Recognition of Rickettsia prowazekii CspA by an antibody Fv

The target, cold shock-like protein CspA: MATNIVGKVKWYNSTKNFGFIEQDNGGKDVFVHKSAIDAAGLHSLEEGQEVIFDIEEKQGKAYAVNLRVK

The starting heavy and light variable domains: VH: EVQLVESGGGVVQPGGSLRLSCAASGFTLSSGYMHWVRQAPGKGLEWVSVINSAGNSMYYADSVKGRFSISRDDSKNSLYLQMNSLRTEDTALYYCAKEYGDEDDPESYFDDALDVWGQGTTVTVSS VL: QSVLTQPPSASGTPGQRVTISCSGSSSNIGGFFVNWYQQLPGTAPKLLIYSDDKRPSGVPDRFSGSKSGTSASLAISGLQSEDEADYYCAASDLDSDRVFGGGTKLTVL

Predicted structure:
Amino acid sequence: MATNIVGKVKWYNSTKNFGFIEQDNGGKDVFVHKSAIDAAGLHSLEEGQEVIFDIEEKQGKAYAVNLRVK
Amino acid sequence: EVQLVESGGGVVQPGGSLRLSCAASGFTLSSGYMHWVRQAPGKGLEWVSVINSAGNSMYYADSVKGRFSISRDDSKNSLYLQMNSLRTEDTALYYCAKEYGDEDDPESYFDDALDVWGQGTTVTVSS
Amino acid sequence: QSVLTQPPSASGTPGQRVTISCSGSSSNIGGFFVNWYQQLPGTAPKLLIYSDDKRPSGVPDRFSGSKSGTSASLAISGLQSEDEADYYCAASDLDSDRVFGGGTKLTVL
């Protein structure tokens, strides 16, 4: 599990309850679900918002977990 | 023409093993995620397993984890499901299916829609 | 029991509009795309709706999908006798990977 990854919210759609984070290190975009936002005590994410997160692989696909605002 | 053809089903006793095959034509298996989905007689659809486009990440439903193994042979353009320690509740028609989507387009990548299905192969587990 | 709940049956007469509901939770429908599948008797499932509301090529426009919160709906307008089939909703799930609804048998009267 990759930890303490810094990135910026590429987009988040509150109707769909998911979005993607662009990693600062040039890695692949990482999926973020509303559940990770809720667990961080946040209501939503905004395009360009800087975040720190860990990456967990679920169902063969990378998910942002342990989300927190930079 | 895009096609998936399953084979390898049959009748087996509880505790037995079977290996299912799925031959693809009209596309390359490595172009997307491949799934196994099953349907018990008179019942609904149940997801079983997935292998990613690279062939190096595999995932299973809790009901089959530790007993089934999905794999792929790109030289034969074929997908496999090795089923061990079979139980009567594994009796079903087993489909292979191709996931729609491109992992370079994140939105389509996370749309897990199955756009190509085979005809299925029947597995019967009974004493 | 299916994580996604569908009515076990639905019916209509030719020309009518029928809707089939699919009820889930924030861990599936509320956070992932919904797809719908049609299964004609004795055949493999066929993708009918993807990305909540989009139709693959070859699916008539009288089929439409929608989603609100944690529920999804398949609508069939101008009902025809060949629409008699089983219909399944499906979505990814944070905990259960991929889930299907229990299916709805549509009868055309």
């Amino acid at each position: 599990m990759a930890t303490n990854i810094v990135g910026k919210v590429k987009w988040y759609n509150s109707t769909k309850n998911f979005g993607f984070i662009e990693q600062d290190n040039g890695g692949k975009d990482v999926f973020v679900h509303k559940s990770a936002i809720d667990a961080a005590g946040l209501h939503s994410l905004e395009e360009g918002q800087e975040v720190i997160f860990d990456i967990e692989e679920k169902q063969g696909k990378a998910y942002a977990v342990n989300l927190r605002v930079k | 023409e895009v096609q998936l053809v399953e084979s390898g089903g049959g009748v087996v006793q509880p505790g037995g093993s079977l290996r299912l095959s799925c031959a693809a034509s009209g596309f390359t298996l490595s172009s997307g995620y491949m799934h196994w989905v099953r349907q018990a007689p008179g019942k609904g659809l149940e997801w079983v397993s997935v292998i990613n486009s690279a062939g190096n990440s595999m995932y299973y439903a809790d009901s089959v984890k530790g007993r089934f193994s999905i794999s792929r042979d790109d030289s034969k353009n074929s997908l496999y499901l090795q089923m061990n320690s079979l139980r009567t509740e594994d009796t079903a028609l087993y489909y292979c299916a191709k996931e729609y989507g491109d992992e370079d387009d994140p939105e389509s990548y996370f749309d897990d829609a199955l756009d190509v299905w085979g005809q299925g192969t029947t597995v019967t587990v009974s004493s | 029991q299916s994580v996604l709940t569908q009515p076990p049956s639905a019916s209509g007469t030719p020309g009518q509009r029928v809707t089939i509901s699919c009820s889930g939770s924030s861990s599936n429908i509320g956070g992932f795309f919904v797809n719908w599948y049609q299964q004609l008797p004795g055949t493999a499932p066929k993708l009918l709706i993807y990305s909540d509301d989009k139709r693959p090529s070859g699916v008539p426009d009288r089929f439409s999908g929608s989603k609100s919160g944690t529920s999804a709906s398949l609508a069939i307008s101008g009902l025809q006798s060949e629409d008699e089939a089983d219909y399944y909703c499906a979505a990814s799930d944070l905990d259960s990977d991929r889930v299907f609804g229990g299916g709805t048998k549509l009868t055309v009267l």

The site lies mainly on the target's β-strands, where aromatic W11, F18, F20, F31, H33 and Y63 sit alongside K16, K28 and the E57–K61 turn. Residues are numbered sequentially along each chain, not by an antibody convention. All structures and binding effects here are computed, not measured. Each round is compared with the parent sequence, the best design up to that point.

1. Heavy-chain F110L is paired with light-chain L94I. F110, in CDR-H3, lies against target F20, F31, K61 and Y63, while L94, in CDR-L3, touches target H33. For this binder, the pair is predicted to hinder binding. No reliable pose emerges. Leucine may fill the aromatic cluster less well than a flat ring, but either mutation could be responsible.

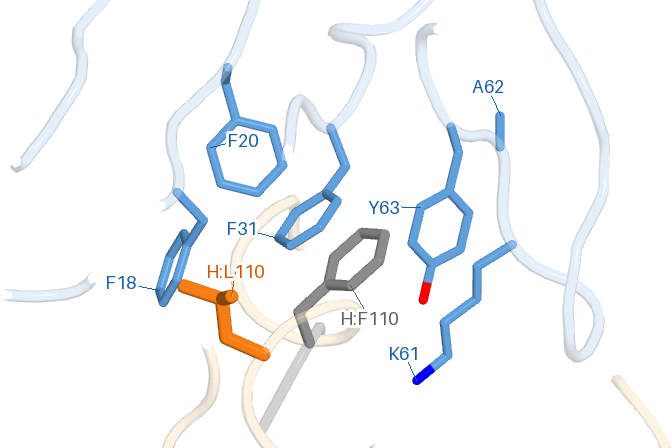
Heavy-chain F110L is laid onto the parent's pose near target F20, F31 and Y63, with the old side chain gray, the new one orange and target residues blue. Dashes in these pictures mark polar contacts in a single prediction; the text counts only contacts that most of the models share.

2. Heavy-chain Y109D/F110L accompanies light-chain F33L/L94Y. Y109 packs against target K61 and hydrogen-bonds to it through the backbone, and F33, in CDR-L1, rests on target F18; F110 and L94 sit as before. Predicted binding moves downward, and the complex cannot be placed with confidence. The loss of three aromatic rings is a plausible cause, though it says little about any one mutation.

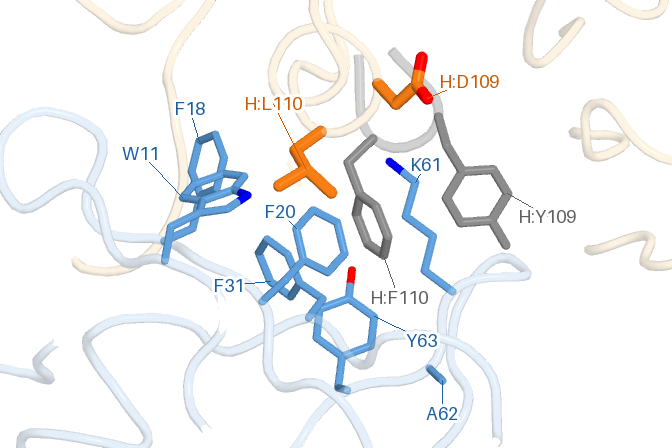
Heavy-chain Y109D/F110L is shown with target F20, F31, K61 and Y63.

3. Heavy-chain F110W enlarges the ring in the target's aromatic cluster, and light-chain L94G removes the side chain touching target H33. The computed outcome, against the parent sequence, is a loss. With the pose uncertain, crowding by the indole and a missing H33 contact are both possible explanations.

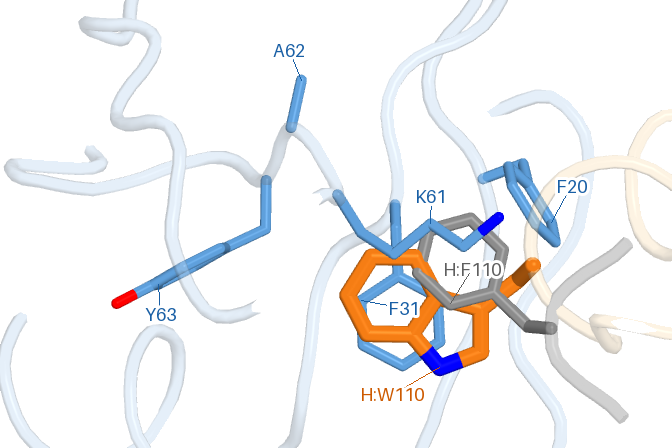
Heavy-chain F110W is shown with target F20, F31 and Y63.

4. Heavy-chain Y59F removes the hydroxyl from a CDR-H2 ring lying on target Q59, and light-chain F33K replaces the ring on target F18. Modelled binding of this mutant is diminished, and no dependable pose is found. Lysine may be a poor partner for a phenylalanine patch near target K16, and position 59 may need a polar group.

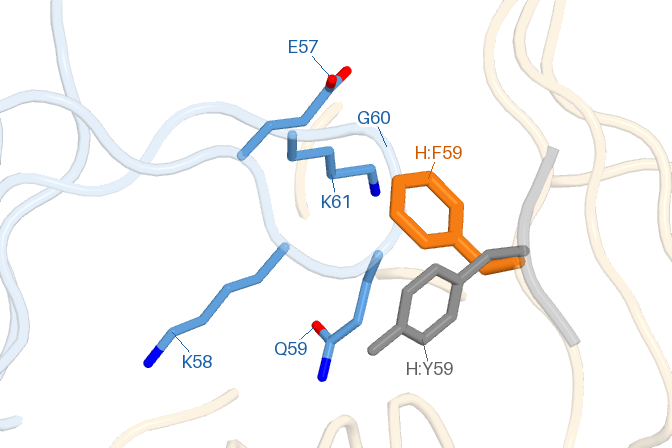
Heavy-chain Y59F is laid onto the parent's pose beside target E57, Q59 and G60.

5. Light-chain F32D/D93P alters a CDR-L1 ring that meets target F31, H33 and Y63, and a CDR-L3 residue with a backbone hydrogen bond to target Q59. Placed in the parent sequence, it shifts predicted binding unfavorably. The binding mode is unresolved. A carboxylate is probably costly to bury among aromatic rings, and proline may distort the loop.

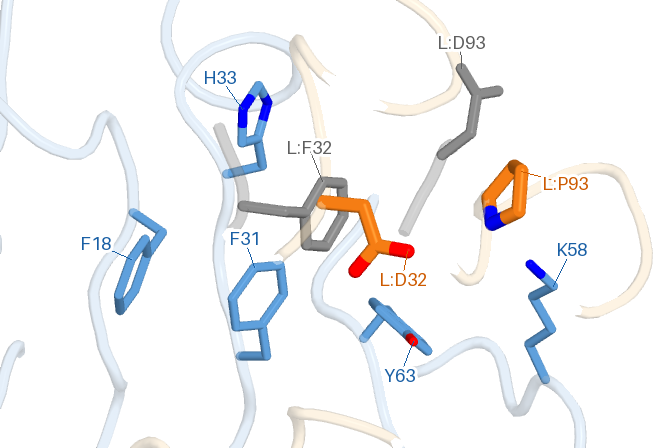
Light-chain F32D/D93P is shown with target F31, H33 and Y63.

6. Light-chain F32M/L94Y changes the ring on target F31, H33 and Y63 and the leucine on target H33. This binder is expected to bind far more avidly than the parent sequence, and it takes over that role. M32 retains target F31 and Y63, while Y94 reaches beyond target H33 to S35, K58 and Y63, with a backbone hydrogen bond to K58. Hydrogen bonds from heavy-chain S57 to target E57 and light-chain D93 to target Q59 lapse, as does light-chain D97's contact with Q59. Tyrosine's broader reach, with flexible methionine beside it, probably outweighs these losses. Neither mutation is isolated, and L94Y did not rescue the round 2 combination.

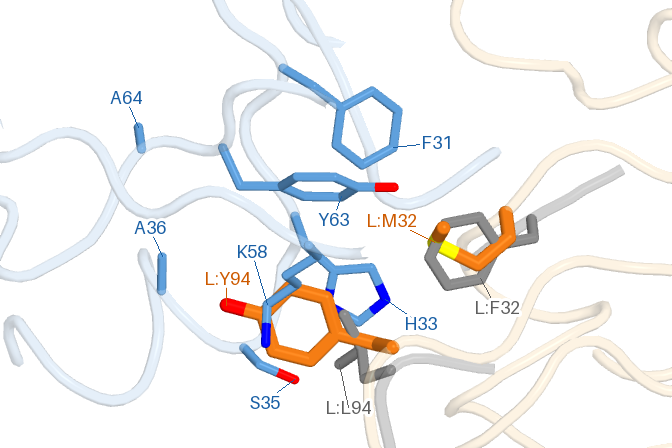
Light-chain F32M/L94Y is shown with target F31, H33, S35, K58 and Y63.

7. Heavy-chain Y33I/Y59W is combined with light-chain S26R/Y94F. Both heavy-chain tyrosines hydrogen-bond to the backbone of target G60, with Y33 also lying on K61 and Y59 on Q59. S26 grazes target H33, and Y94 holds its new contacts. The set is predicted to hinder binding severely, leaving no credible pose. Three hydroxyl-bearing rings are replaced at once, and disrupted bonding to G60 is one likely contributor.

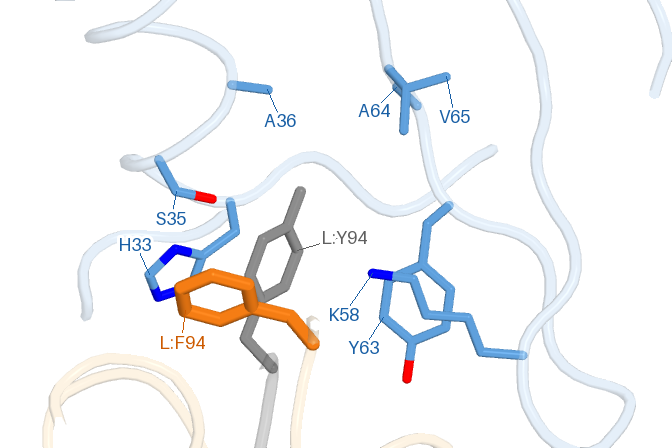
Light-chain Y94F is shown with target H33, S35, K58 and Y63.

8. Heavy-chain F110E changes the ring among target F20, F31, K61, A62 and Y63, and light-chain D52N neutralizes a CDR-L2 salt bridge to target K16. The predicted direction is steeply downward. No pose is trustworthy, but burying one charge while removing a paired one would plausibly cost on both counts.

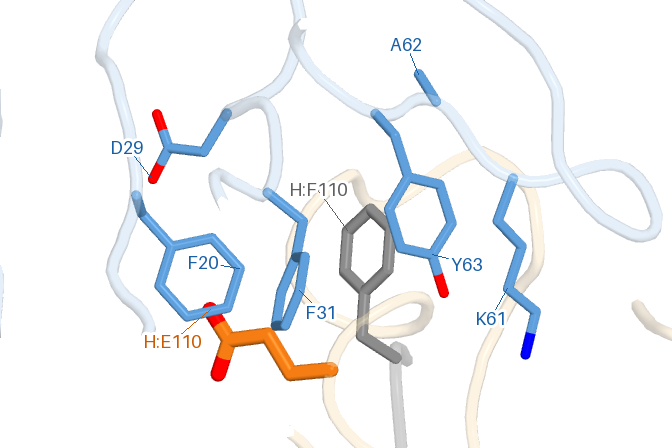
Heavy-chain F110E is laid onto the parent's pose among target F20, F31, K61 and Y63.

9. Heavy-chain Y59Q replaces the ring on target Q59 and G60, and light-chain M32W the methionine on target F31 and Y63. The modelled outcome is a large loss, without a settled pose. Tryptophan may be too bulky beside light-chain Y94, and glutamine may be too flexible to hold the target's turn.

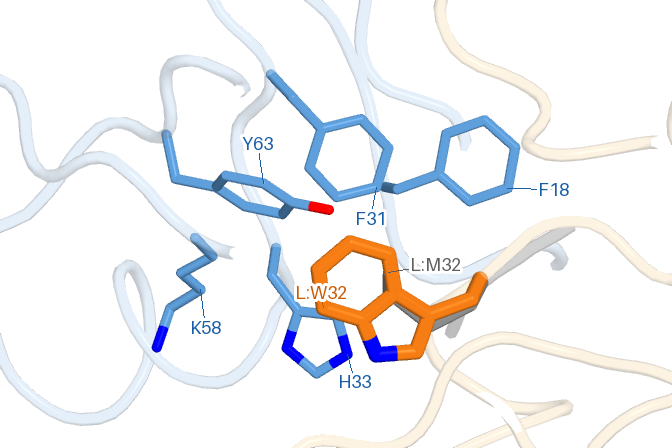
Light-chain M32W is laid onto the parent's pose near target F31, H33 and Y63.

10. Light-chain D52V/Y94D replaces the salt-bridge partner of target K16 and the ring spanning target H33, S35, K58 and Y63. Computed binding is greatly diminished, and the complex is poorly defined. Valine cannot pair with lysine, and aspartate is probably too short to cover the tyrosine's surface.

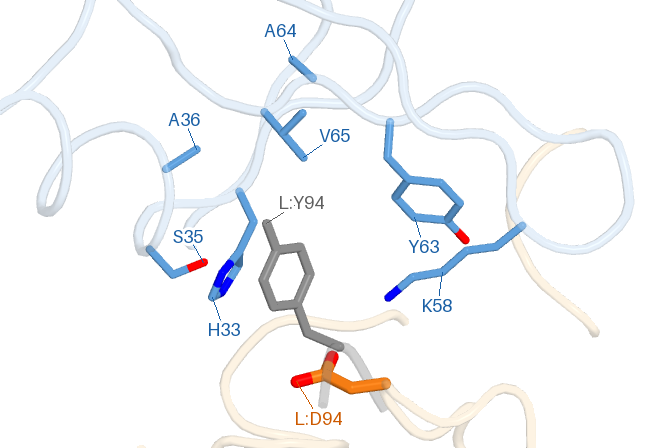
Light-chain Y94D is shown with target H33, S35, K58 and Y63.

11. Heavy-chain E107I joins light-chain F33Y. In the parent sequence, E107 of CDR-H3 rests on target W11 and F20, and F33 on target F18 and F20. The pair shifts predicted binding unfavorably. I107 makes no lasting contact, and Y33 keeps only F18. Both positions thus give up F20, which may explain the decline; a greasier side chain does not guarantee better packing.

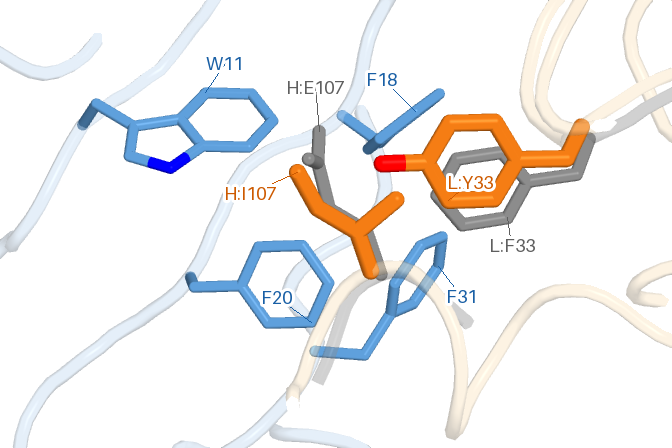
Heavy-chain E107I and light-chain F33Y are shown with target W11, F18 and F20.

12. Heavy-chain E99R/F110Y reverses the charge of a CDR-H3 residue salt-bridged to target K61 and adds a hydroxyl to the ring in the aromatic cluster. The mutant is expected to bind far more avidly and becomes the parent sequence. Y110 still packs against target F20, F31, K61 and Y63, and now hydrogen-bonds to the backbone of F31 and A62. R99 has no stable partner, and heavy-chain Y33 loses target G60 and K61. Light-chain S26 gains a backbone hydrogen bond to target H33, and light-chain K67 meets target K16. The hydroxyl is the likelier source of the gain, since it anchors the ring without greatly changing its shape.

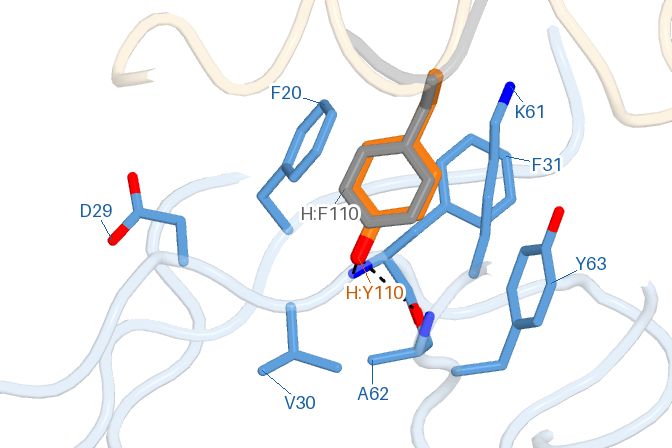
Heavy-chain F110Y is shown with target F20, F31, A62 and Y63.

13. Light-chain G31F/D93N changes a CDR-L1 glycine that brushes target K16, N17, F18, F31 and H33, and an aspartate in marginal contact with target Q59. It is predicted to hinder binding strongly. The new ring packs against target F31, H33 and Y63, while N93 makes no persistent contact. Heavy-chain Y109 loses target K61 and light-chain S26 its bond to H33, although heavy-chain Y59, E107 and Y110 gain contacts. The added bulk may shift the whole interface, but the contacts do not clearly explain so large a drop.

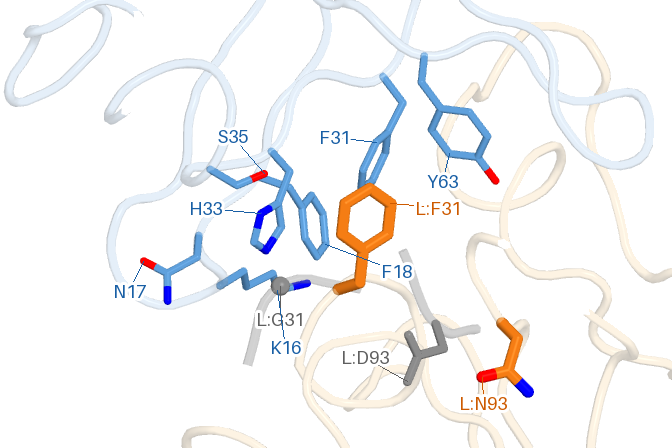
Light-chain G31F/D93N is shown with target F18, F31, H33 and Y63.

14. Heavy-chain Y59H/R99E/D111S accompanies light-chain S27A. Y59 lies on target Q59 and G60, R99 and D111 have no steady partners, and S27 only skims target H33. Predicted binding moves upward, and all four mutations are carried forward. H59 hydrogen-bonds to target E57 and the G60 backbone, E99 restores the salt bridge to target K61, and heavy-chain Y33 regains G60 and K61. S111 and A27 add no contacts. Heavy-chain Y110 loses its bond to target F31, light-chain S26 its bond to H33, and light-chain F33 its contact with F31. A firmer polar grip on the turn probably accounts for the gain. Y110 persists after R99 is reversed, supporting its part in round 12.

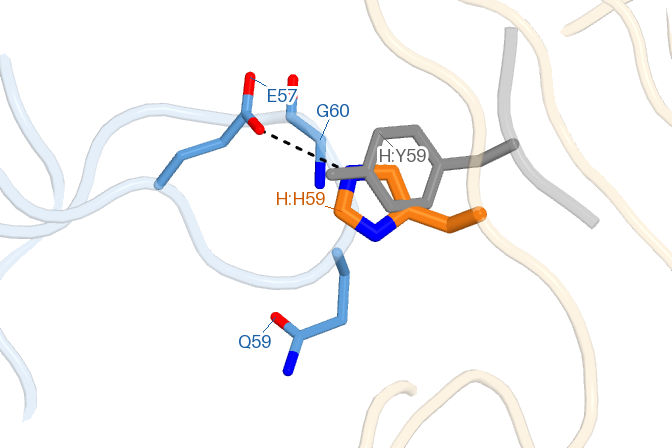
Heavy-chain Y59H is shown with target E57, Q59 and G60.

15. Heavy-chain P106W/Y110L replaces a CDR-H3 proline on target F20 and D29, and the tyrosine bonded to target A62 within the aromatic cluster. The computed outcome is a large loss, with no convincing pose. Leucine offers neither ring nor hydroxyl, and exchanging proline for tryptophan may reshape the loop.

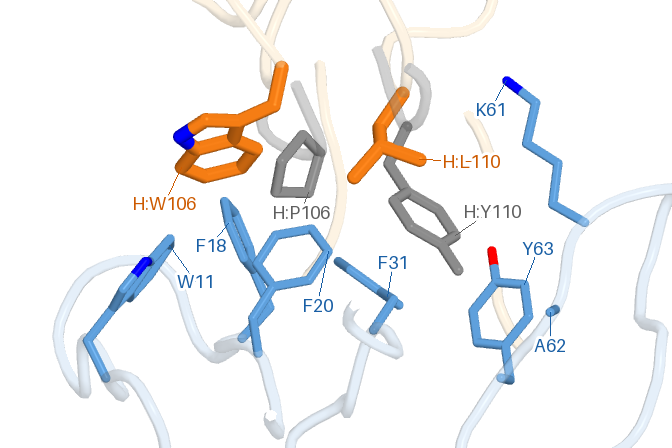
Heavy-chain P106W/Y110L is shown with target W11, F20, F31 and Y63.

16. Heavy-chain Y109D replaces the ring lying along target K61, and light-chain D97L a CDR-L3 residue at the fringe of target Q59. Modelled binding is sharply diminished. D109 keeps the backbone hydrogen bond but loses the packing and forms no salt bridge, while L97 remains peripheral. Heavy-chain H59 loses its bond to target E57 and its packing on G60, and heavy-chain E103 leaves target K28. New bonds from heavy-chain E107 to target K10 and W11 evidently do not compensate. The lysine may need a ring along its side more than another nearby acid.

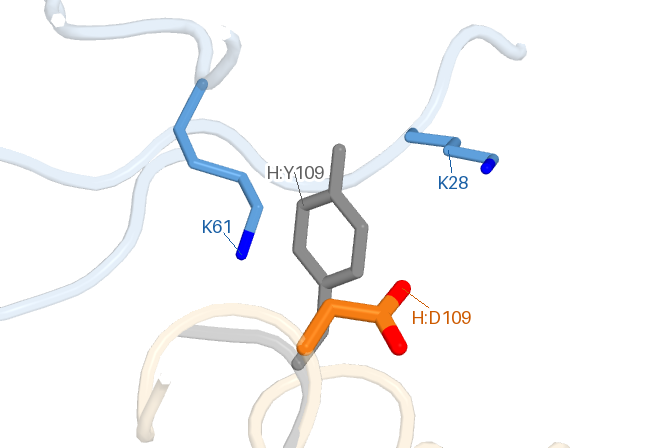
Heavy-chain Y109D is shown with target K28 and K61.

The best design is that of round 14, with a confidently modelled interface and far better predicted binding than the start. It carries heavy-chain Y59H/F110Y/D111S and light-chain S27A/F32M/L94Y.

Its sequence: VH: EVQLVESGGGVVQPGGSLRLSCAASGFTLSSGYMHWVRQAPGKGLEWVSVINSAGNSMHYADSVKGRFSISRDDSKNSLYLQMNSLRTEDTALYYCAKEYGDEDDPESYYSDALDVWGQGTTVTVSS VL: QSVLTQPPSASGTPGQRVTISCSGSSANIGGMFVNWYQQLPGTAPKLLIYSDDKRPSGVPDRFSGSKSGTSASLAISGLQSEDEADYYCAASDYDSDRVFGGGTKLTVL

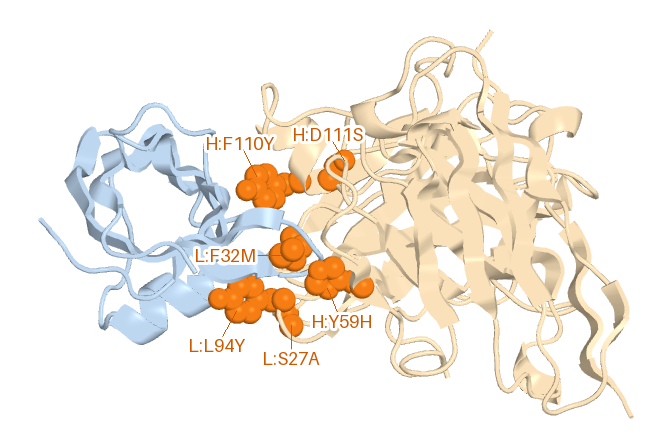
The final complex is shown with the target pale blue, the binder pale orange and side chains that differ from the start as orange spheres.

The predictions favor a binder that covers the target's aromatic face with well-fitted side chains. Heavy-chain 110 does best as tyrosine, packing among target F20, F31 and Y63 and bonding to the A62 backbone. Light-chain Y94 spans target H33, S35, K58 and Y63, with flexible M32 beside it. Light-chain F33 covers target F18 and F20, and heavy-chain P106 and E107 also rest on F20.

Around that face, the predictions favor precise polar partners. Heavy-chain H59 and Y33 hydrogen-bond to the target's turn, and target K61 is held by the heavy-chain Y109 ring and the acids E99 and D112. Heavy-chain D104 pairs with target K28, and light-chain D52 with target K16.

They disfavor charges on the aromatic face, leucine at heavy-chain 110, tryptophan there or at light-chain 32, bulk at light-chain 31, and removal of the Y109 ring or the D52 charge. Every mutation was tried in company, so these preferences are inferred from combinations.